User: A tryptophan stands out among the serines, glycines and aspartates at this site on an SH3 domain-containing protein from Amycolatopsis. How does my nanobody meet it?

Target: MDCSHPHSNKDSASGRTTTVLRYRTGPQNNCTALGQAARGTLIYYHCWTSGESVGGVSTWTWGRVAGTQHEGWFSDKYLDDGGSTKKC

Starting nanobody: EVQLQESGGGLVQAGGSLRLSCAASGSDFLIIISGWYRQAPGKQREVVAVIKYNGITNYVDSVKGRFTISRDNAKNTVYLQMNSLKPEDTAVYYCNVLVKSTGIKYEWGKGTLVTVSS

Predicted complex (target, then binder):
């Protein structure tokens, strides 16, 4: 649906992916994948928003893959602490 | 929205055990923090136990070693196992969750009474 959602760096928290996880241009699974993080990858959180439901979870977090400049939308379903707590 | 339903309260003798349950229902939500709070007559509501999405738990000192908080994420249910109950544990116990959905907010259950007789 919306593959160009606004985001800003509002959160200093981080968490780890619980699976191999693609990050995307928008908070929807049909949005272009920007890359893929291996299971257990540390993600620095920026903010969260509503998006497509994944396994009963409709929130997504924009974040940066630790040790890189790669950023994107991660489904909160697969972040070990449920993702960012700061709304975008 | 998310609705919470507590169960498992009742009357029990000192030294006994109870297990409280709090089931969350609704559409497309994520519970990031769950907790049990209690309020005895004439006192302020106090935190008893908290469990985060990642499984980290915290307890008030007066219940450590006696109470265990746990969760079943598949059922969206949080539990409080209360062992070695004392009369001072008598209170209304409330489930509380921090929920992400269209926003982020706390939701409270209606409470379940626990009475521990001496």
């Amino acid at each position: 649906m919306d593959c160009s959602h606004p985001h800003s760096n509002k959160d200093s928290a981080s968490g780890r992916t619980t699976t191999v996880l693609r990050y995307r241009t928008g908070p929807q699974n049909n949005c272009t994948a920007l890359g893929q993080a291996a299971r257990g990858t540390l993600i620095y959180y920026h903010c969260w928003t509503s998006g497509e439901s994944v396994g009963g979870v409709s929130t997504w977090t924009w974040g940066r893959v630790a040790g890189t400049q790669h950023e994107g939308w991660f489904s909160d379903k697969y972040l070990d602490d449920g993702g960012s707590t700061k709304k975008c | 929205e998310v609705q919470l339903q507590e169960s498992g309260g009742g009357l029990v003798q000192a030294g006994g055990s109870l297990r409280l349950s709090c089931a969350a229902s609704g559409s497309d939500f994520l519970i990031i923090i769950s907790g049990w709070y209690r309020q005895a007559p004439g006192k302020q509501r106090e935190v008893v136990a908290v469990i985060k999405y990642n499984g980290i738990t915290n307890y008030v000192d007066s219940v450590k070693g006696r109470f265990t908080i746990s969760r079943d994420n598949a059922k969206n249910t949080v539990y409080l196992q209360m062992n070695s109950l004392k009369p001072e544990d008598t209170a209304v116990y409330y489930c509380n969750v921090l929920v992400k959905s269209t926003g982020i907010k706390y939701e409270w259950g209606k409470g379940t009474l626990v009475t521990v007789s001496s």

Advisor: All structures and binding changes here come from a model's prediction of each variant's interface, not from measurement. The binder's K100, in CDR3, lies against that tryptophan, target W48, and against T59. It also forms a salt bridge with target D76 and hydrogen bonds to the backbone of G82 and S84. CDR1 contributes D28 and L30, while CDR2 meets the acidic stretch around target D80.

User: What does D28Y/L30P/Y53H do to the nanobody?

Advisor: The modelled interaction gets weaker. Originally, D28 hydrogen-bonds to target S53, L30 rests on target V57 and G82, and Y53 bonds to the backbone of target K77. The variant cannot be placed reliably, so its contacts are unknown. The start remains the incumbent, the best design so far and the basis for the next step.

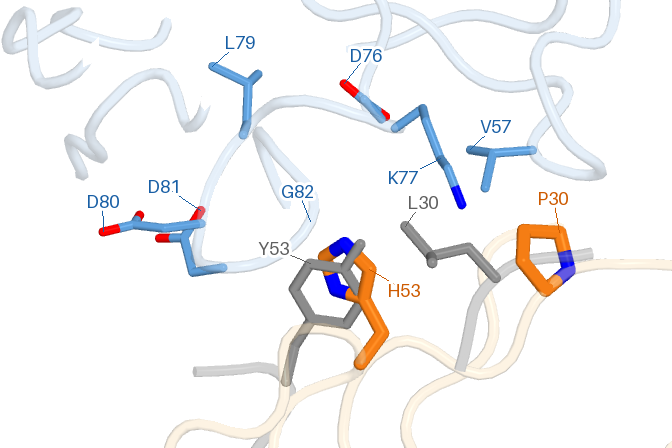
Y53H and L30P near target V57, K77 and D80, with old side chains gray, new ones orange and target residues blue. Dashes in these pictures mark polar contacts in a single prediction; a bond that most other predictions lack is treated as absent in the text.

User: And I32S/K100L/T102H/G103W?

Advisor: This is expected to be a weaker binder, with no dependable pose. Leucine cannot reproduce K100's salt bridge or side-chain hydrogen bonds, a plausible cause, though the three peripheral swaps may contribute.

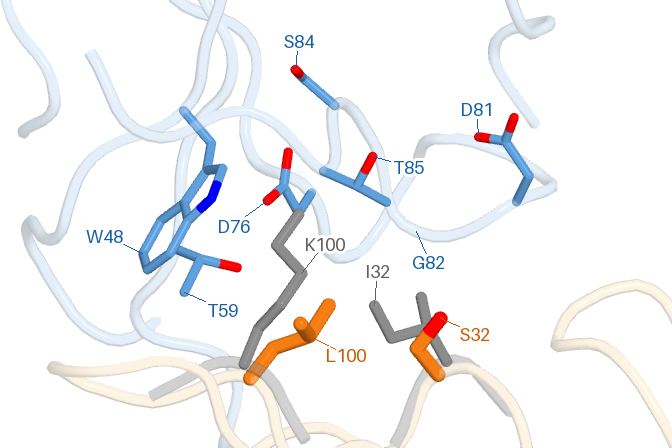
K100L and I32S overlaid on the earlier pose, near target W48, D76 and G82.

User: What about I33P/K52Q/K105Q?

Advisor: The modelled interaction weakens, and the placement is uncertain. None of these positions had a steady hold on the target, so contacts don't explain it. Proline might disturb the backbone at the end of CDR1.

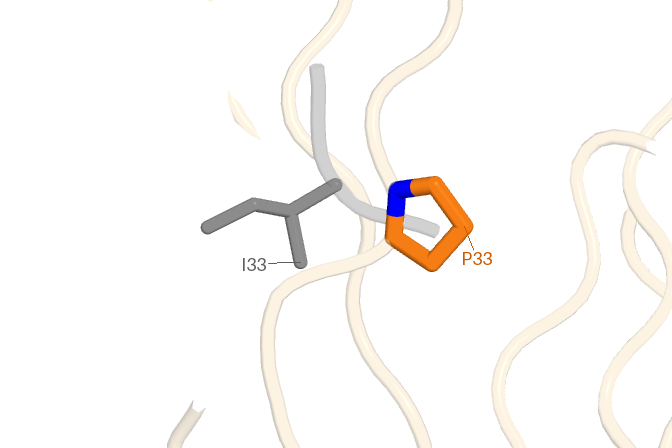
I33P, with no target residue close enough to draw.

User: How does D28V/Y53R/I56S/I104Y fare?

Advisor: It is expected to bind more weakly. Valine cannot make D28's side-chain hydrogen bond, and I104, which lay against target T85, becomes bulkier. Without a trustworthy pose, the cause stays open.

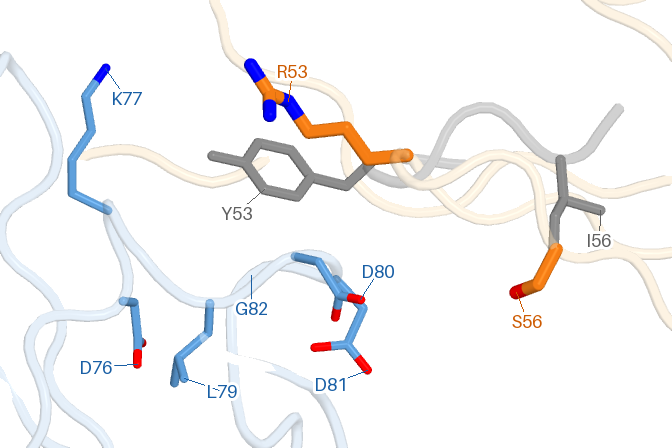
Y53R and I56S near target K77, D80 and D81.

User: And Y53R/I104Q/Y106R?

Advisor: The modelled interaction gets much stronger, making this the incumbent. In CDR2, R53 keeps only target D81 among the tyrosine's partners. In CDR3, Q104 stays against target T85 and adds a hydrogen bond to its backbone, while R106 has no steady contact. Binder D28 also gains contact with target G56, and binder L30 with target D76.

Added positive charge may suit this acidic surface. However, Y53R also appeared in the previous, losing step, and no swap can take the credit alone.

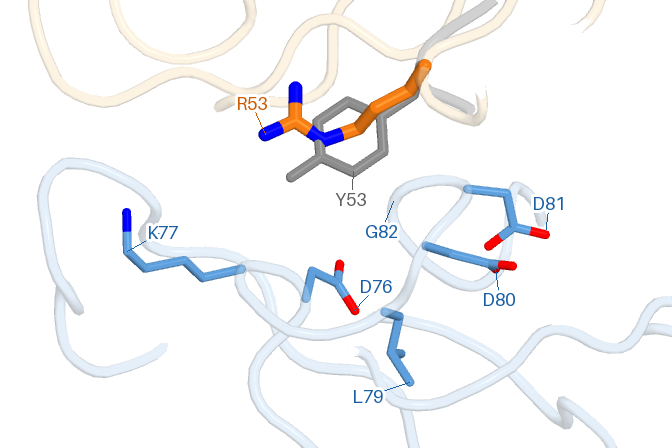
Y53R beside target D80, D81 and G82.

User: From there, what does D28Y/L30H/G103W do?

Advisor: It is expected to be a much weaker binder. Y28 loses the aspartate's contacts, H30 keeps only target V57, and binder F29 loses its backbone hydrogen bond to target G56. W103 merely grazes target W48. A new salt bridge between binder K52 and target D81 apparently cannot offset the loosened CDR1.

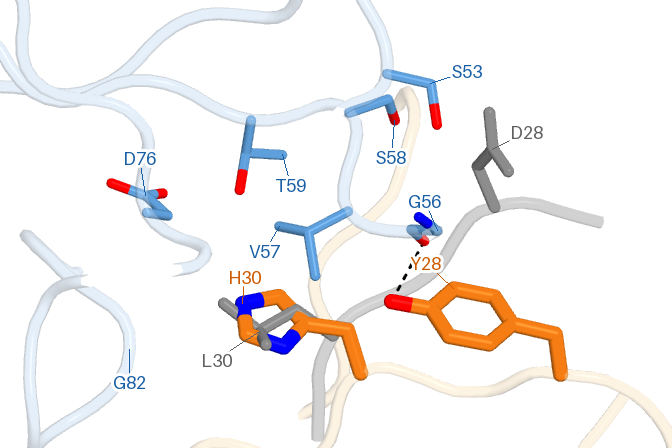
L30H and D28Y near target S53, G56 and V57.

User: What about F29Y/R53T/T102G/G103V?

Advisor: The modelled interaction gets far weaker, and no pose is convincing. F29 had bonded to target G56 and R53 had leaned on target D81, so both CDR1 and CDR2 may be disturbed.

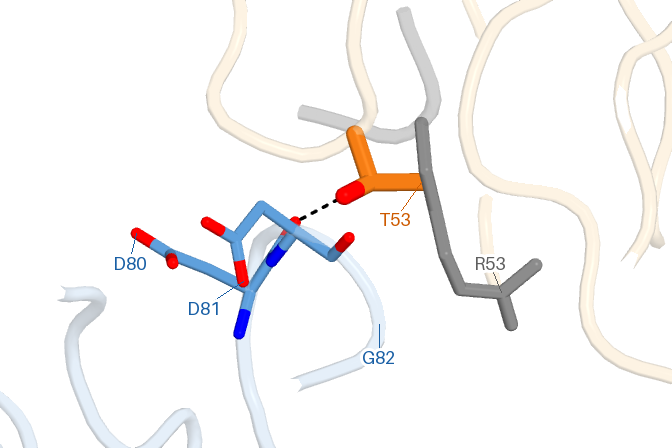
R53T beside target D80, D81 and G82.

User: And N58T/T102E/G103M/K105Y?

Advisor: This is expected to be a stronger binder, and all four swaps carry forward. The contacts don't show why. E102 skims target W48, S50 and K87 as threonine did, M103 only brushes W48 as glycine did, and binder positions 58 and 105 still lack steady partners.

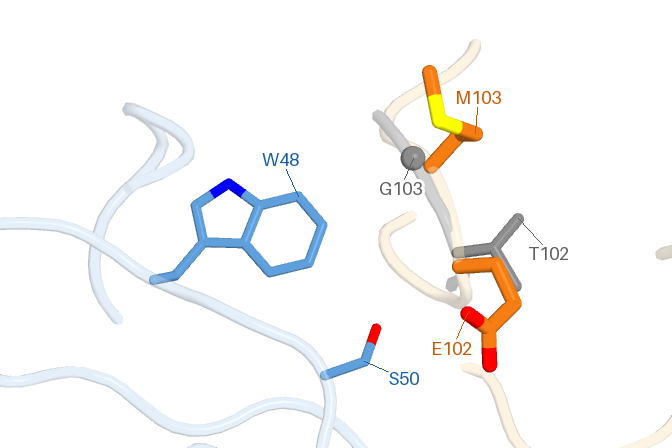
T102E and G103M near target W48 and S50.

User: How does F29M/L30P/K100H/E102Q compare with that incumbent?

Advisor: The modelled interaction becomes much weaker, with no settled placement. Histidine is shorter than lysine and mostly neutral, so it probably cannot bridge to target D76. Proline may also distort CDR1.

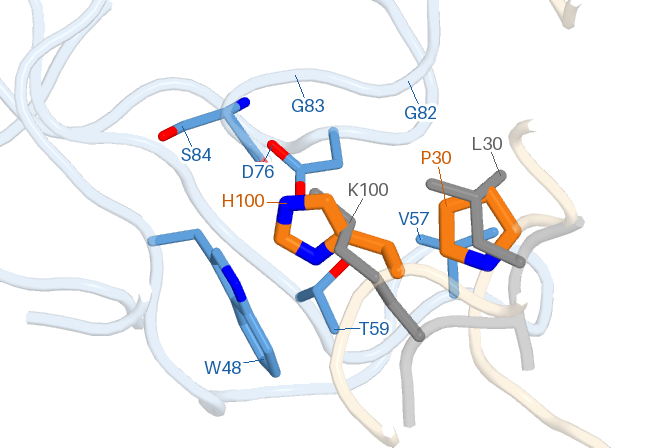
K100H and L30P overlaid on the earlier pose, near target W48, V57 and D76.

User: What does L30G/S101N/E102Q do?

Advisor: Expect a much weaker binder, whose position is unresolved. Glycine removes the side chain that rested on target V57, D76 and G82. S101 bonded to target S50 through its backbone, so asparagine's effect is harder to infer.

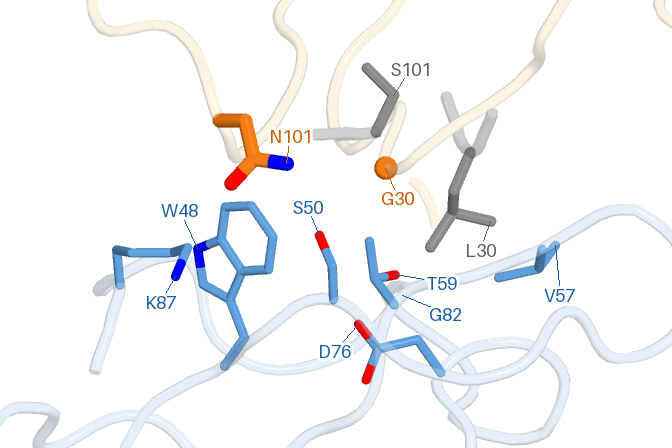
S101N and L30G overlaid on the earlier pose, near target S50, V57 and G82.

User: And D28G/F29Y/S101G?

Advisor: The modelled interaction gets much weaker. G101 preserves the backbone bond to target S50, but binder positions 28 and 29 let go of target S53 and G56, and L30 loses target D76. That suggests CDR1 is the problem: even a backbone bond can depend on side chains shaping the loop.

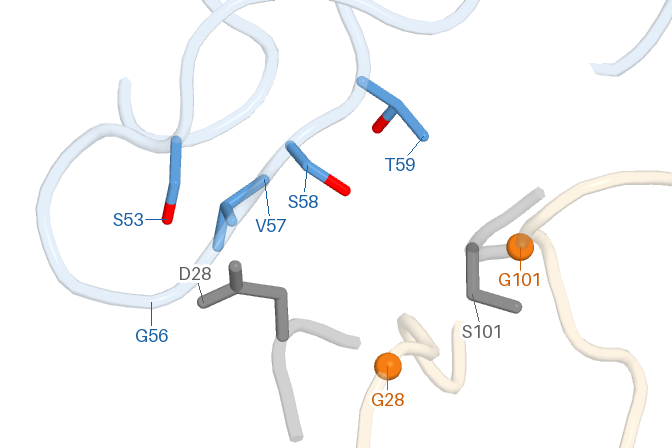
S101G and D28G near target S53, G56 and S58.

User: What about L30G/I32V/S101T?

Advisor: It is expected to bind far more weakly. Binder L30 and I32 both lay against target G82, and shrinking them plausibly leaves a gap, although the new arrangement is too uncertain to confirm it.

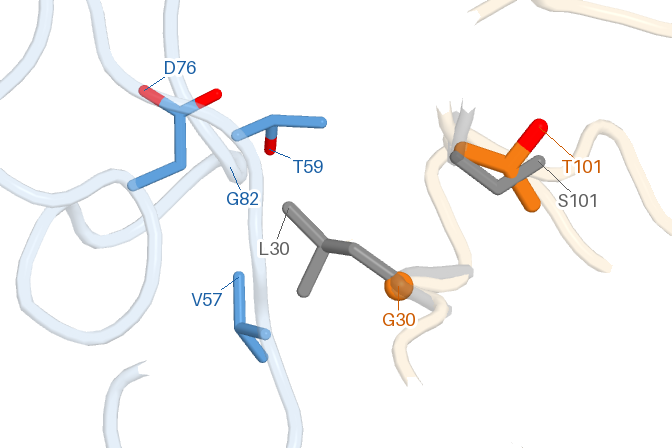
L30G and S101T overlaid on the earlier pose, near target V57, D76 and G82.

User: How about D28T/F29Q/I32V/R53G?

Advisor: The modelled interaction weakens sharply. The replaced residues met target S53, G56, G82 and D81, across much of the site. With no reliable pose, the loss cannot be assigned to any one.

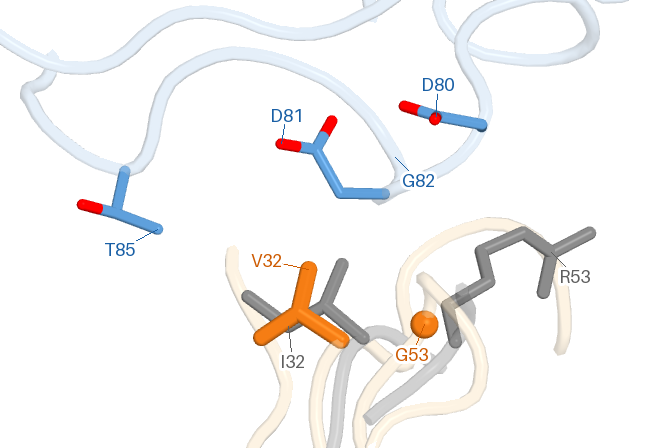
R53G and I32V overlaid on the earlier pose, near target D81 and G82.

User: And F29I/N54T/K100E/S101N?

Advisor: This is expected to be a much weaker binder, and its placement is unclear. Glutamate puts negative charge where lysine paired with target D76, so repulsion is plausible. Replacing N54, which sat against target D80 and D81, may also matter.

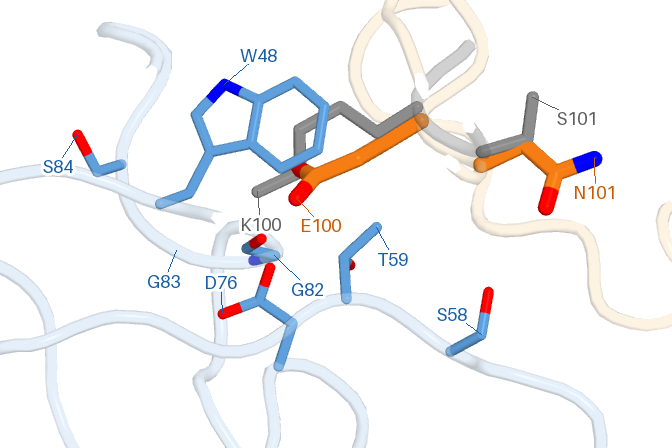
K100E and S101N overlaid on the earlier pose, near target W48, T59 and D76.

User: What does F29M/R53L/E102T/Q104D do?

Advisor: The modelled interaction gets far weaker. L53 still meets target D81, but M29 only grazes target G56, T102 has no steady partner, and D104 leaves target T85. Binder D28 loses its contacts, and N54 loses target D81. The fit seems to loosen beyond the swapped positions.

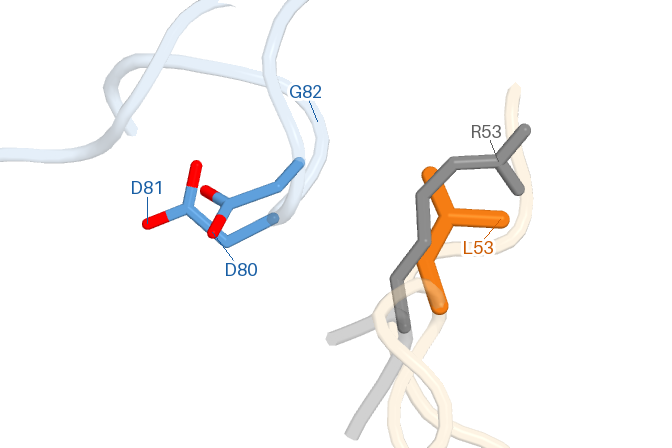
R53L beside target D80, D81 and G82.

User: And I32V/E102T/M103G/Q104V?

Advisor: It is expected to be a weaker binder. V32 loses target G82, V104 trades target T85 for W48, and binder positions 102 and 103 stay marginal. Binder S101's backbone bond to target S50 disappears, suggesting that CDR3 shifts unfavorably.

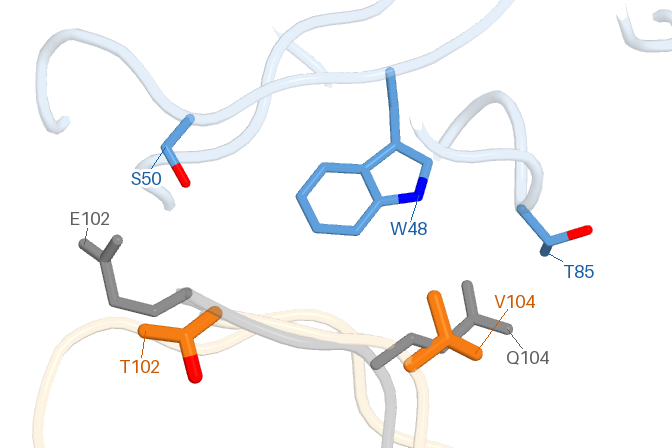
Q104V and E102T near target W48, S50 and T85.

User: Which design comes out best overall?

Advisor: The incumbent carrying Y53R/N58T/T102E/G103M/I104Q/K105Y/Y106R. It is expected to be a much stronger binder than the start, and its interface is confidently predicted.

Final nanobody: EVQLQESGGGLVQAGGSLRLSCAASGSDFLIIISGWYRQAPGKQREVVAVIKRNGITTYVDSVKGRFTISRDNAKNTVYLQMNSLKPEDTAVYYCNVLVKSEMQYREWGKGTLVTVSS

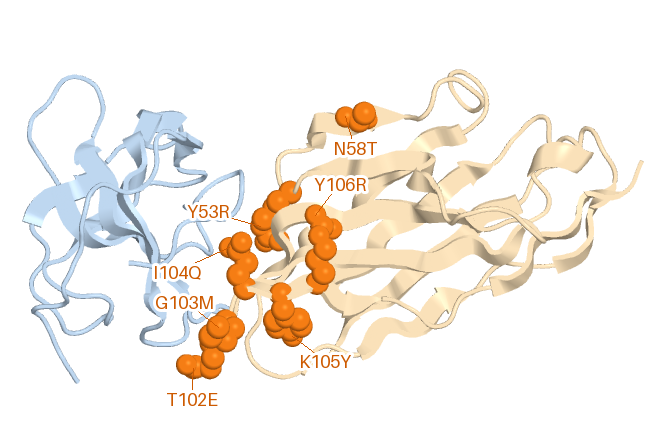
The final complex, with the target pale blue, the binder pale orange and side chains that differ from the start as orange spheres.

User: So what does this target want from a binder?

Advisor: The predictions favor lysine at binder position 100, long enough to lie along target W48 and T59 and charged to pair with D76. In CDR1 they favor D28 as a hydrogen-bond partner for target S53, F29 with its backbone bonded to target G56, and hydrophobic L30 and I32 against target G82. Binder R53 and N54 offer basic and polar side chains to target D81 and D80. In CDR3, S101's backbone meets target S50, and neutral, polar Q104 rests on target T85.

The gains came with swaps mostly at or beyond the rim, leaving CDR1 and K100 intact. Because swaps always came in groups, individual preferences remain inferences, but the predictions argue against removing or reversing K100's charge, putting glycine or proline into CDR1, and replacing D28, F29 or L30.